Designing a minibinder against a bacterial DUF4351 protein

A tryptophan is the most distinctive residue of the helical site on this target, a DUF4351 domain-containing protein from bacteria. The binder is a 71-residue minibinder. Every structure and outcome here is computed, with no measured affinity behind it.

Target sequence: MRYVTSVERIGYARGHQEGLAEGWRVEAVALVRKLLQRRVGMLPPVLDQRLEALSVDEFEALSEALLDFSALGDLEQWLAQP

Starting binder: SSSLKALLAKLAAASDDDEDEAIVELLLDLFREFKEVKAEAKKGGLSPETVDDIIEAQMPGFRAARNYLDN

Predicted structure:
Amino acid sequence: MRYVTSVERIGYARGHQEGLAEGWRVEAVALVRKLLQRRVGMLPPVLDQRLEALSVDEFEALSEALLDFSALGDLEQWLAQP
Amino acid sequence: SSSLKALLAKLAAASDDDEDEAIVELLLDLFREFKEVKAEAKKGGLSPETVDDIIEAQMPGFRAARNYLDN
Repeated sequence: MRYVTSVERIGYARGHQEGLAEGWRVEAVALVRKLLQRRVGMLPPVLDQRLEALSVDEFEALSEALLDFSALGDLEQWLAQP
Repeated sequence: SSSLKALLAKLAAASDDDEDEAIVELLLDLFREFKEVKAEAKKGGLSPETVDDIIEAQMPGFRAARNYLDN
């Protein structure tokens, strides 16, 4: 099992999904979700699903924007923008 | 990459007294460093896969920041 080198591990991960940064993105989503819940409360499942689909650039923008959120409608409006 | 490791350590050391703004600032710095490391590696000829391995080795600091938010 432990024969996989960093290069082979990278090749394996690309065959399964886009890059090894996916694990990093999962952790970022969890942190952003926690911060959002602290500011706007429980997230409906549909909005929670939308968070999991955001790109890294979109998560970065959301992380800055959430500081101005005070209600769930603020998140909904933010997510509705192109 | 040593800057990315330092940022992850700061995030892991964050306390309950830290404000949301401070945590977000660290996250934004982390995102910026992540992009810069990838761009620098591409210019230097390193594969994106090699850069991803370096970042994944630093994942424990990011998980510690998540646990802080749960407490």

Each design makes replacements in the best binder so far, called the reference, and is compared with it.

Problem: What do E21F and V24F in helix 2, with L69Y and D70Y in helix 3, do to the starting binder?

Solution: Computed binding goes down. Neither binder settles into a reliable position on the target, so contacts cannot explain why these aromatic rings fare worse.

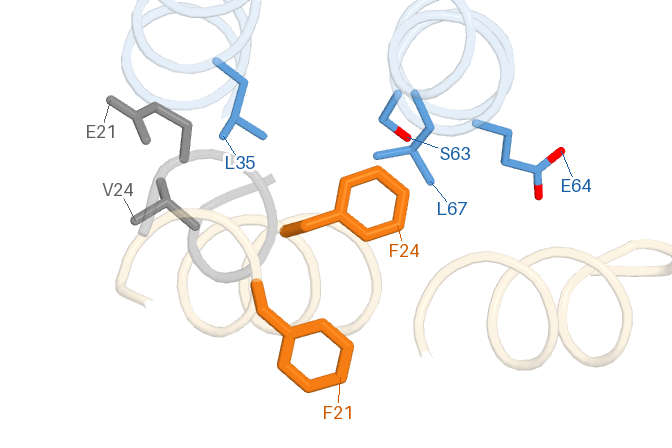
V24F and E21F near target L35, S63, E64 and L67, with the old binder laid onto the new pose, old side chains gray, new ones orange and target residues blue. Only one of the repeated predictions is pictured each time, with dashes for its possible hydrogen bonds; the description keeps to bonds found in a majority of the models.

Problem: How does D20Y in helix 2 fare alongside F62W and D70Y in helix 3?

Solution: It brings computed binding down. Two acids become tyrosines and a phenylalanine gives way to a larger ring, but the binder's placement remains too uncertain to interpret.

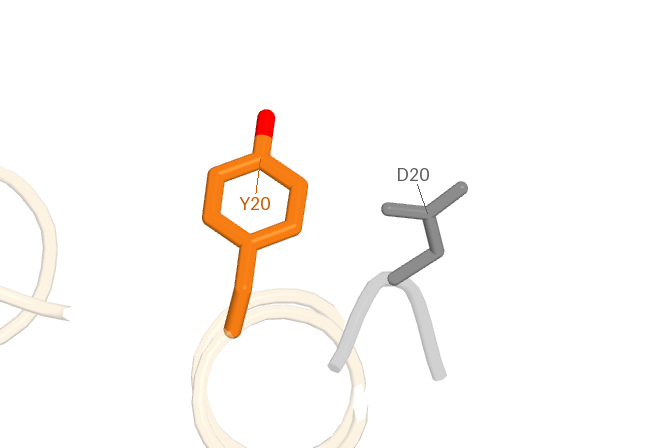
D20Y, with the old binder laid onto the new pose and no target residue close enough to draw.

Problem: What about D20T and F31I in helix 2, with D53Q in helix 3?

Solution: Computed binding again goes down, and the starting binder remains the reference. Two negative charges and a ring are removed, with no dependable contacts to compare.

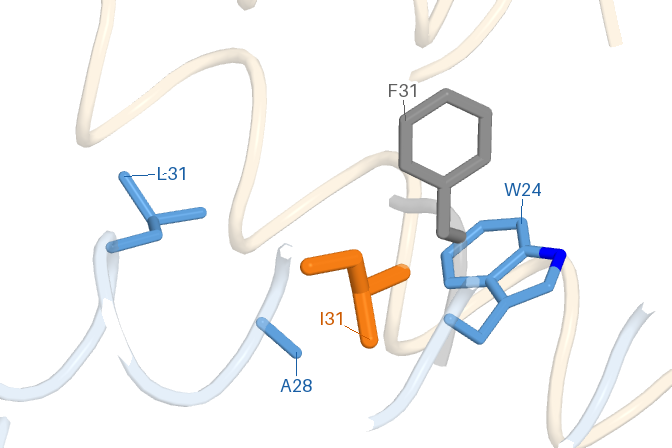
F31I near target W24, A28 and L31, with the old binder laid onto the new pose.

Problem: What does K38M in helix 2 do alone?

Solution: Computed binding goes up sharply, and this design becomes the reference. The binder now has a well-defined position, with helices 2 and 3 against the target. Yet M38 makes no consistent target contact, so no direct interaction explains the gain. Exchanging a charged lysine for a neutral, flexible methionine may remove an obstacle to this arrangement.

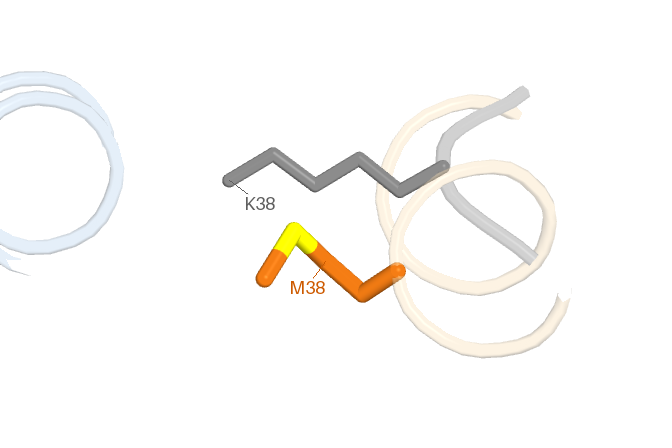
K38M, with the old binder laid onto the new pose and no target residue within drawing range.

Problem: What follows from L27K and F31K in helix 2, plus F62R in helix 3?

Solution: Computed binding goes far down, and the placement becomes unreliable. In the reference, L27 rests on target L31, F31 meets target W24, A28, F59 and E60, and F62 covers target W24, E27 and A28. Burying positive charges against this largely nonpolar surface is probably costly, though no single replacement can be blamed.

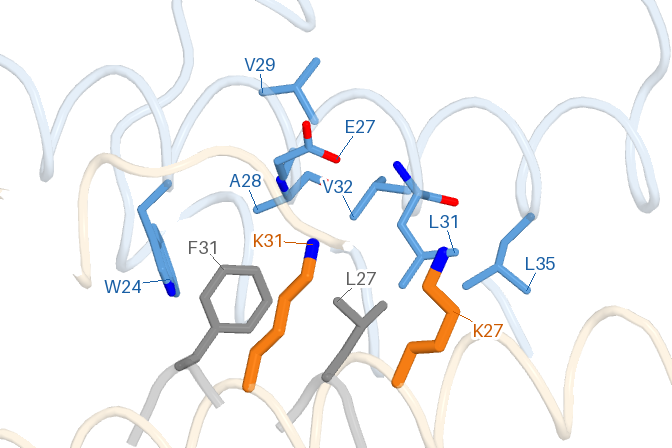
F31K and L27K laid onto the earlier pose, near target W24, A28, L31 and V32.

Problem: How does M59K in helix 3 compare?

Solution: Computed binding holds about level, and the reference stays. M59 lies against target W24 and E27, whereas K59 touches only E27. Elsewhere, binder L27 reaches target V32, and binder R63 gains a salt bridge, a pairing of opposite charges, with target E27. The gains and the loss may offset each other.

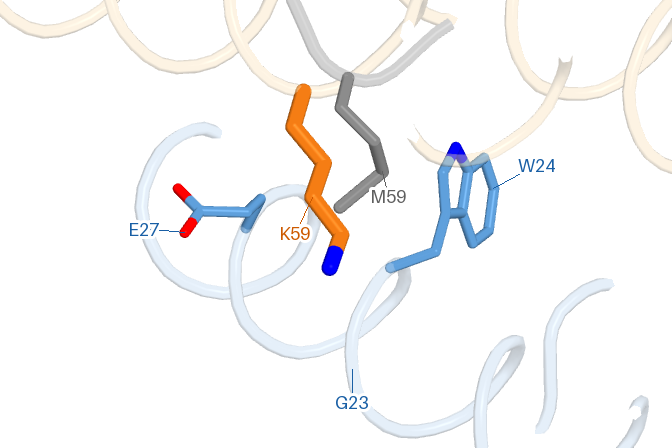
M59K beside target G23, W24 and E27.

Problem: What happens with D16S and K35Q in helix 2 and Q58L in helix 3?

Solution: Together they send computed binding down. Q35 still touches target V56, but trades lysine's salt bridges with target D57 and E60 for a hydrogen bond to D57. L58 loses glutamine's hydrogen bond to target W24 and only grazes that ring, which binder I55 also leaves. Position 16 merely brushes target R38 either way, so the changes at 35 and 58 are the likelier causes.

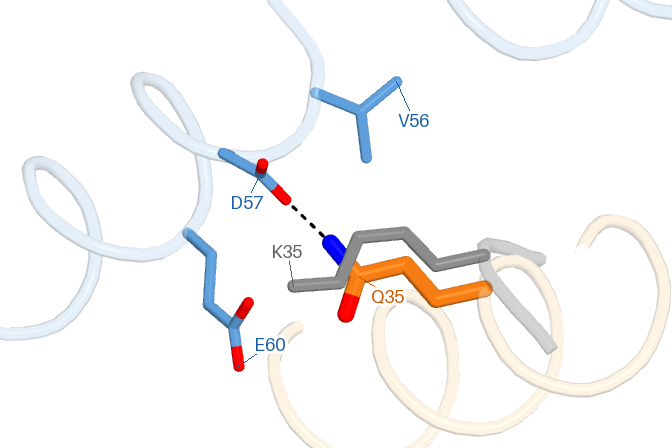
K35Q beside target V56, D57 and E60.

Problem: What is the effect of E21R, L27E and K35L in helix 2, with D70E in helix 3?

Solution: Computed binding goes down steeply, leaving no trustworthy pose. E27 puts a charge where leucine met target L31, and L35 cannot pair with target D57 and E60. Both are plausible causes. The other replacements alter a glancing contact with target L67 and lengthen the acid that paired with target K34.

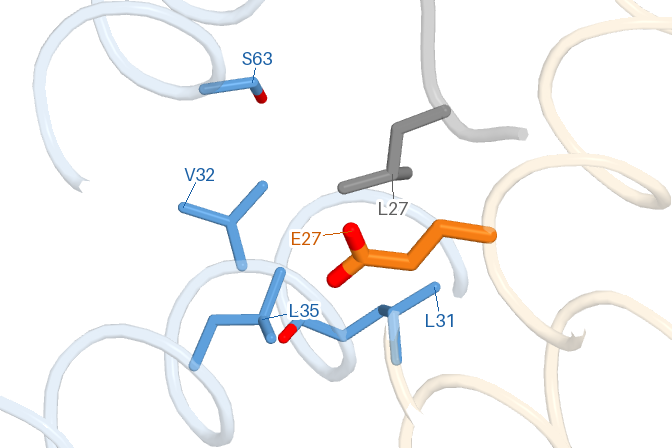
L27E laid onto the earlier pose, near target L31, V32, L35 and S63.

Problem: How does F31I fare with A65M, R66F and D70W in helix 3?

Solution: This design takes computed binding down. I31 keeps target W24 and E60 but loses A28 and F59, while M65 touches target L31 just as alanine did. F66 lies on target A30, L31 and K34, and W70 on target K34, but the salt bridges to target E27 and K34 are gone. Nonpolar contact may be a poor substitute for those charge pairs.

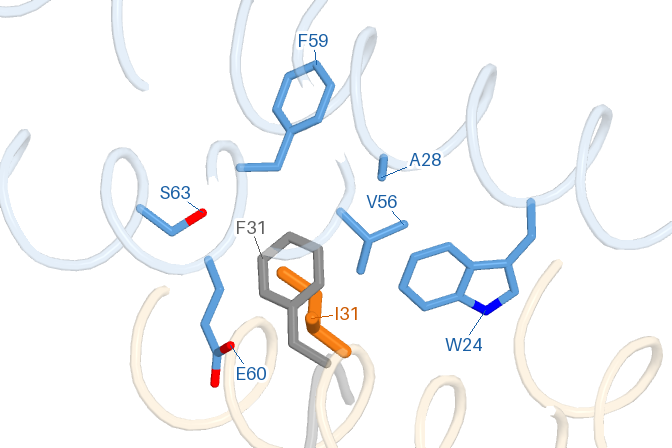
F31I among target W24, A28, V56, F59, E60 and S63.

Problem: Does A41S in helix 2 make a difference?

Solution: Computed binding is essentially unchanged, and the replacement is not kept. Alanine has no lasting target contact, and serine only skims target Q17, probably too lightly to matter.

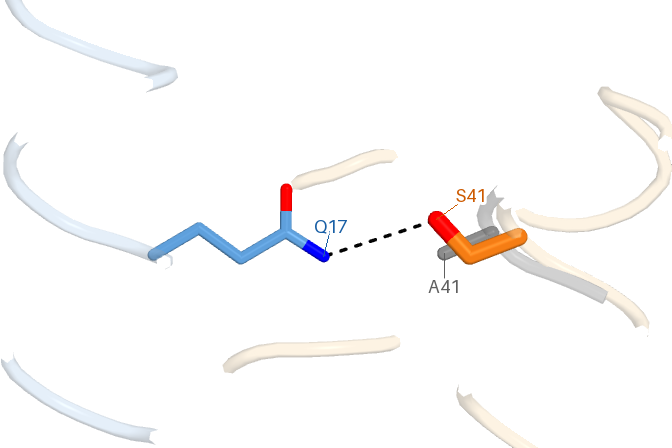
A41S beside target Q17.

Problem: What comes of F34L in helix 2 with E56M, R66V and L69E in helix 3?

Solution: Computed binding goes down a long way, and the binder shifts. L34 keeps target W24 but loses A21, V66 cannot bridge to target E27, and E69 gives up leucine's contacts with target K34, L35 and R38. Binder F31 also leaves target W24, and I55 leaves target L20. M56 reaches target G23, and target R38 exchanges binder E19 for D16 and D18, apparently without making up the loss. Nearby positive charges do not guarantee an acid a partner, as E69 shows.

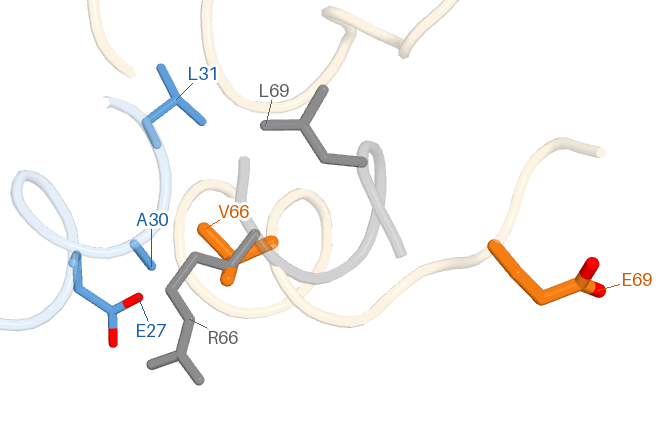
R66V and L69E with target E27, A30 and L31, the old binder laid onto the new pose.

Problem: Where do D20S and K35Y in helix 2, with A65K and L69M in helix 3, lead?

Solution: Computed binding goes sharply down, and the pose becomes uncertain. Serine cannot reproduce D20's salt bridges with target R38 and R39, nor tyrosine those of K35 with target D57 and E60. K65 also brings charge to a position facing target L31. Any of these could contribute, while L69M is chemically milder.

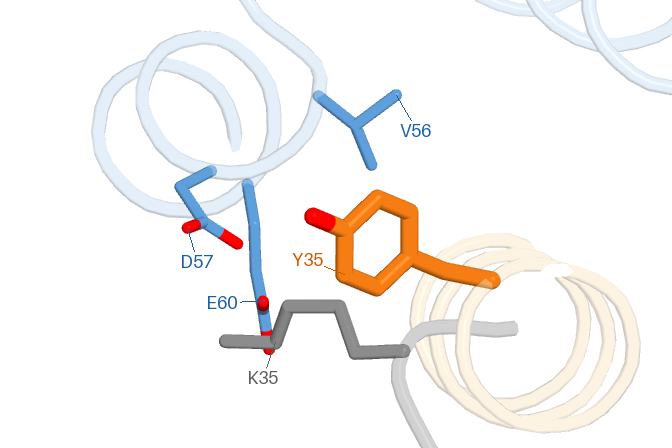
K35Y beside target V56, D57 and E60.

Problem: What if L27Y in helix 2 accompanies L69A and D70N in helix 3?

Solution: Computed binding goes far down, with no dependable placement. A bulky, polar-tipped ring replaces the leucine against target L31. Alanine probably cannot span target K34, L35 and R38 as L69 does, and N70 lacks the charge to pair with target K34. Their separate effects are unknown.

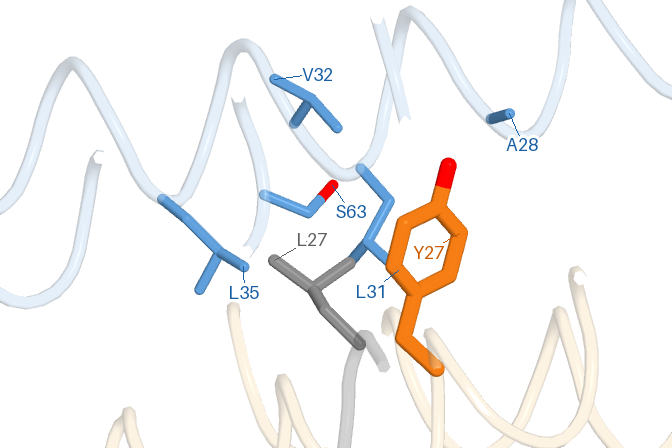
L27Y among target A28, L31, V32, L35 and S63.

Problem: How do the larger side chains of V24L, L27Y and F62W fare?

Solution: They drive computed binding down heavily, and the pose is no longer reliable. In the reference, V24 meets target S63 and L67, L27 meets target L31, and F62 meets target W24, E27 and A28. No charge changes, so crowding between the helices is a reasonable inference.

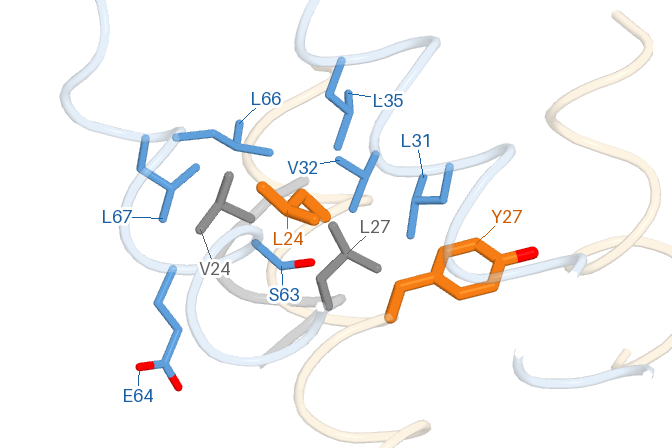
V24L and L27Y near target L31, L35, S63 and L67.

Problem: What do F34H in helix 2, S47T in a loop and F62M in helix 3 produce?

Solution: Computed binding stays about the same, so none is carried forward. H34 retains target W24 but loses A21, and position 47 makes no steady contact either way. M62 preserves phenylalanine's contacts with target W24, E27 and A28, while binder M59 gains target G23. Position 62 does not appear to need a ring.

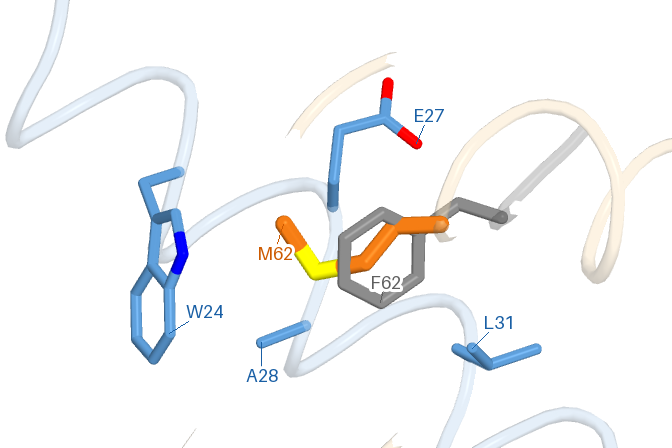
F62M beside target W24, E27, A28 and L31.

Problem: What happens when M59K, P60Q and F62M are combined in helix 3?

Solution: Computed binding goes up greatly, and all three join K38M in the reference. K59 lies along target G23, W24 and E27, and M62 adds target L31 to phenylalanine's contacts. Binder R63 pairs with target E27, while M38 and A41 engage target Q17, the latter through a backbone hydrogen bond. Binder F31, K35 and D52 lose packing against target A28, V56 and L20, respectively.

Neither P60 nor Q60 holds a target contact, but proline disrupts helical hydrogen bonding, so its removal may let helix 3 sit better. The earlier level results involving M59K and F62M fit that idea, although P60Q is not tested alone and the three may cooperate.

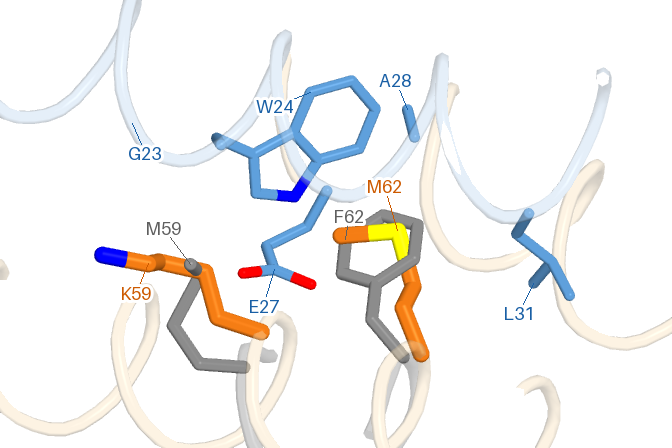
F62M and M59K beside target G23, W24, E27, A28 and L31.

Problem: What does F31I do by itself on this reference?

Solution: Computed binding barely moves, and the reference stands. I31 keeps target W24, F59 and E60 but loses V56, which binder K35 picks up. Binder L28 and R32 gain contacts with target E60, while A41 loses its hydrogen bond to target Q17. A smaller hydrophobic side chain seems sufficient here.

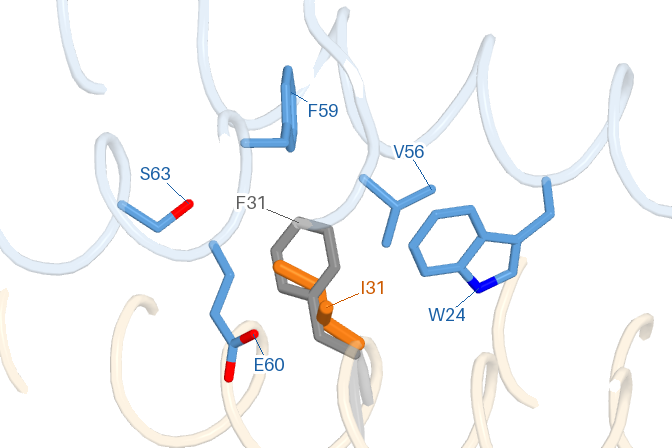
F31I among target W24, V56, F59, E60 and S63.

Problem: How does F31I fare with I23V and L30I in helix 2 and D52E in helix 3?

Solution: Computed binding goes up, and all four enter the reference. V23 retains target L31 and L35, while I30 presses against target W24, which leucine only brushed. I31 keeps target W24 and E60 but loses V56 and F59. E52 exchanges aspartate's hydrogen bond to target H16 for contact with target L20.

Binder V24 moves from target S63 to L35, L28 and R32 again engage target E60, and A41 again loses its bond to target Q17. A closer fit around the tryptophan may help, but the gain belongs to the group, since F31I alone makes little difference.

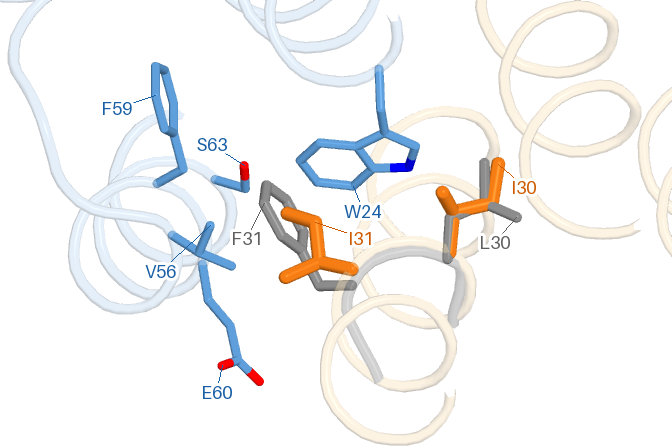
F31I and L30I near target W24, V56, F59, E60 and S63.

Problem: What does R63Y in helix 3 change?

Solution: Computed binding remains about level, so arginine stays. Tyrosine rests against target E27 in place of the salt bridge, and binder D17 loses its bridge to target R39. These particular charge pairs appear dispensable, perhaps because binder R66 and D20 serve the same target residues.

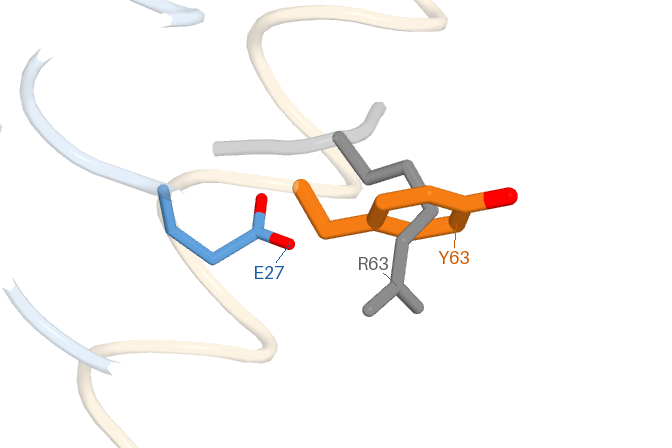
R63Y beside target E27.

The best design overall carries I23V, L30I, F31I, K38M, D52E, M59K, P60Q and F62M. Its computed binding is far above the starting binder's, and its interface is confidently predicted.

Final binder: SSSLKALLAKLAAASDDDEDEAVVELLLDIIREFKEVMAEAKKGGLSPETVEDIIEAQKQGMRAARNYLDN

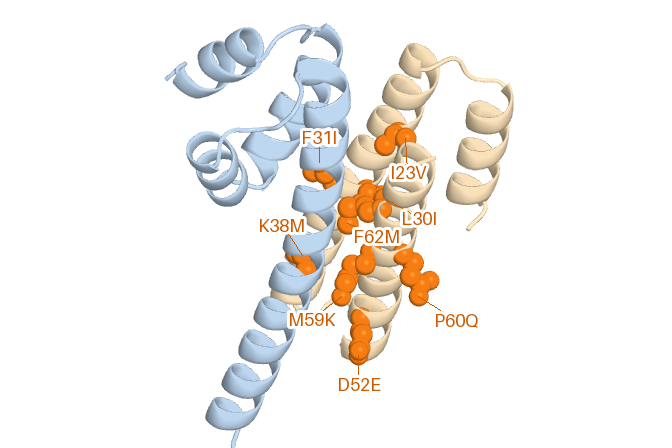
The whole final complex, with the target pale blue, the binder pale orange and side chains that differ from the start as orange spheres.

The predictions favor a closely fitted hydrophobic center. Binder I30, I31, F34, I55 and M62 surround target W24, with Q58 supplying a hydrogen bond. Binder V23, V24, L27, A65 and L69 cover target L31 and L35 with small or medium nonpolar side chains. Methionine at binder position 38 is the clearest single gain, and K59, Q60 and M62 are favored as a set.

Around that center, the predictions favor complementary charges: binder acids at 19 and 20 for the target's R38 and R39 patch, an acid at 70 for target K34, bases at 32 and 35 for target D57, E60 and E64, and arginine at 66 for target E27. Judging from combined replacements, they disfavor charges at binder positions 27, 31 and 62, extra bulk at 24, 27 and 62, a small or acidic residue at 69, and loss of the salt bridges at 20, 35, 66 and 70.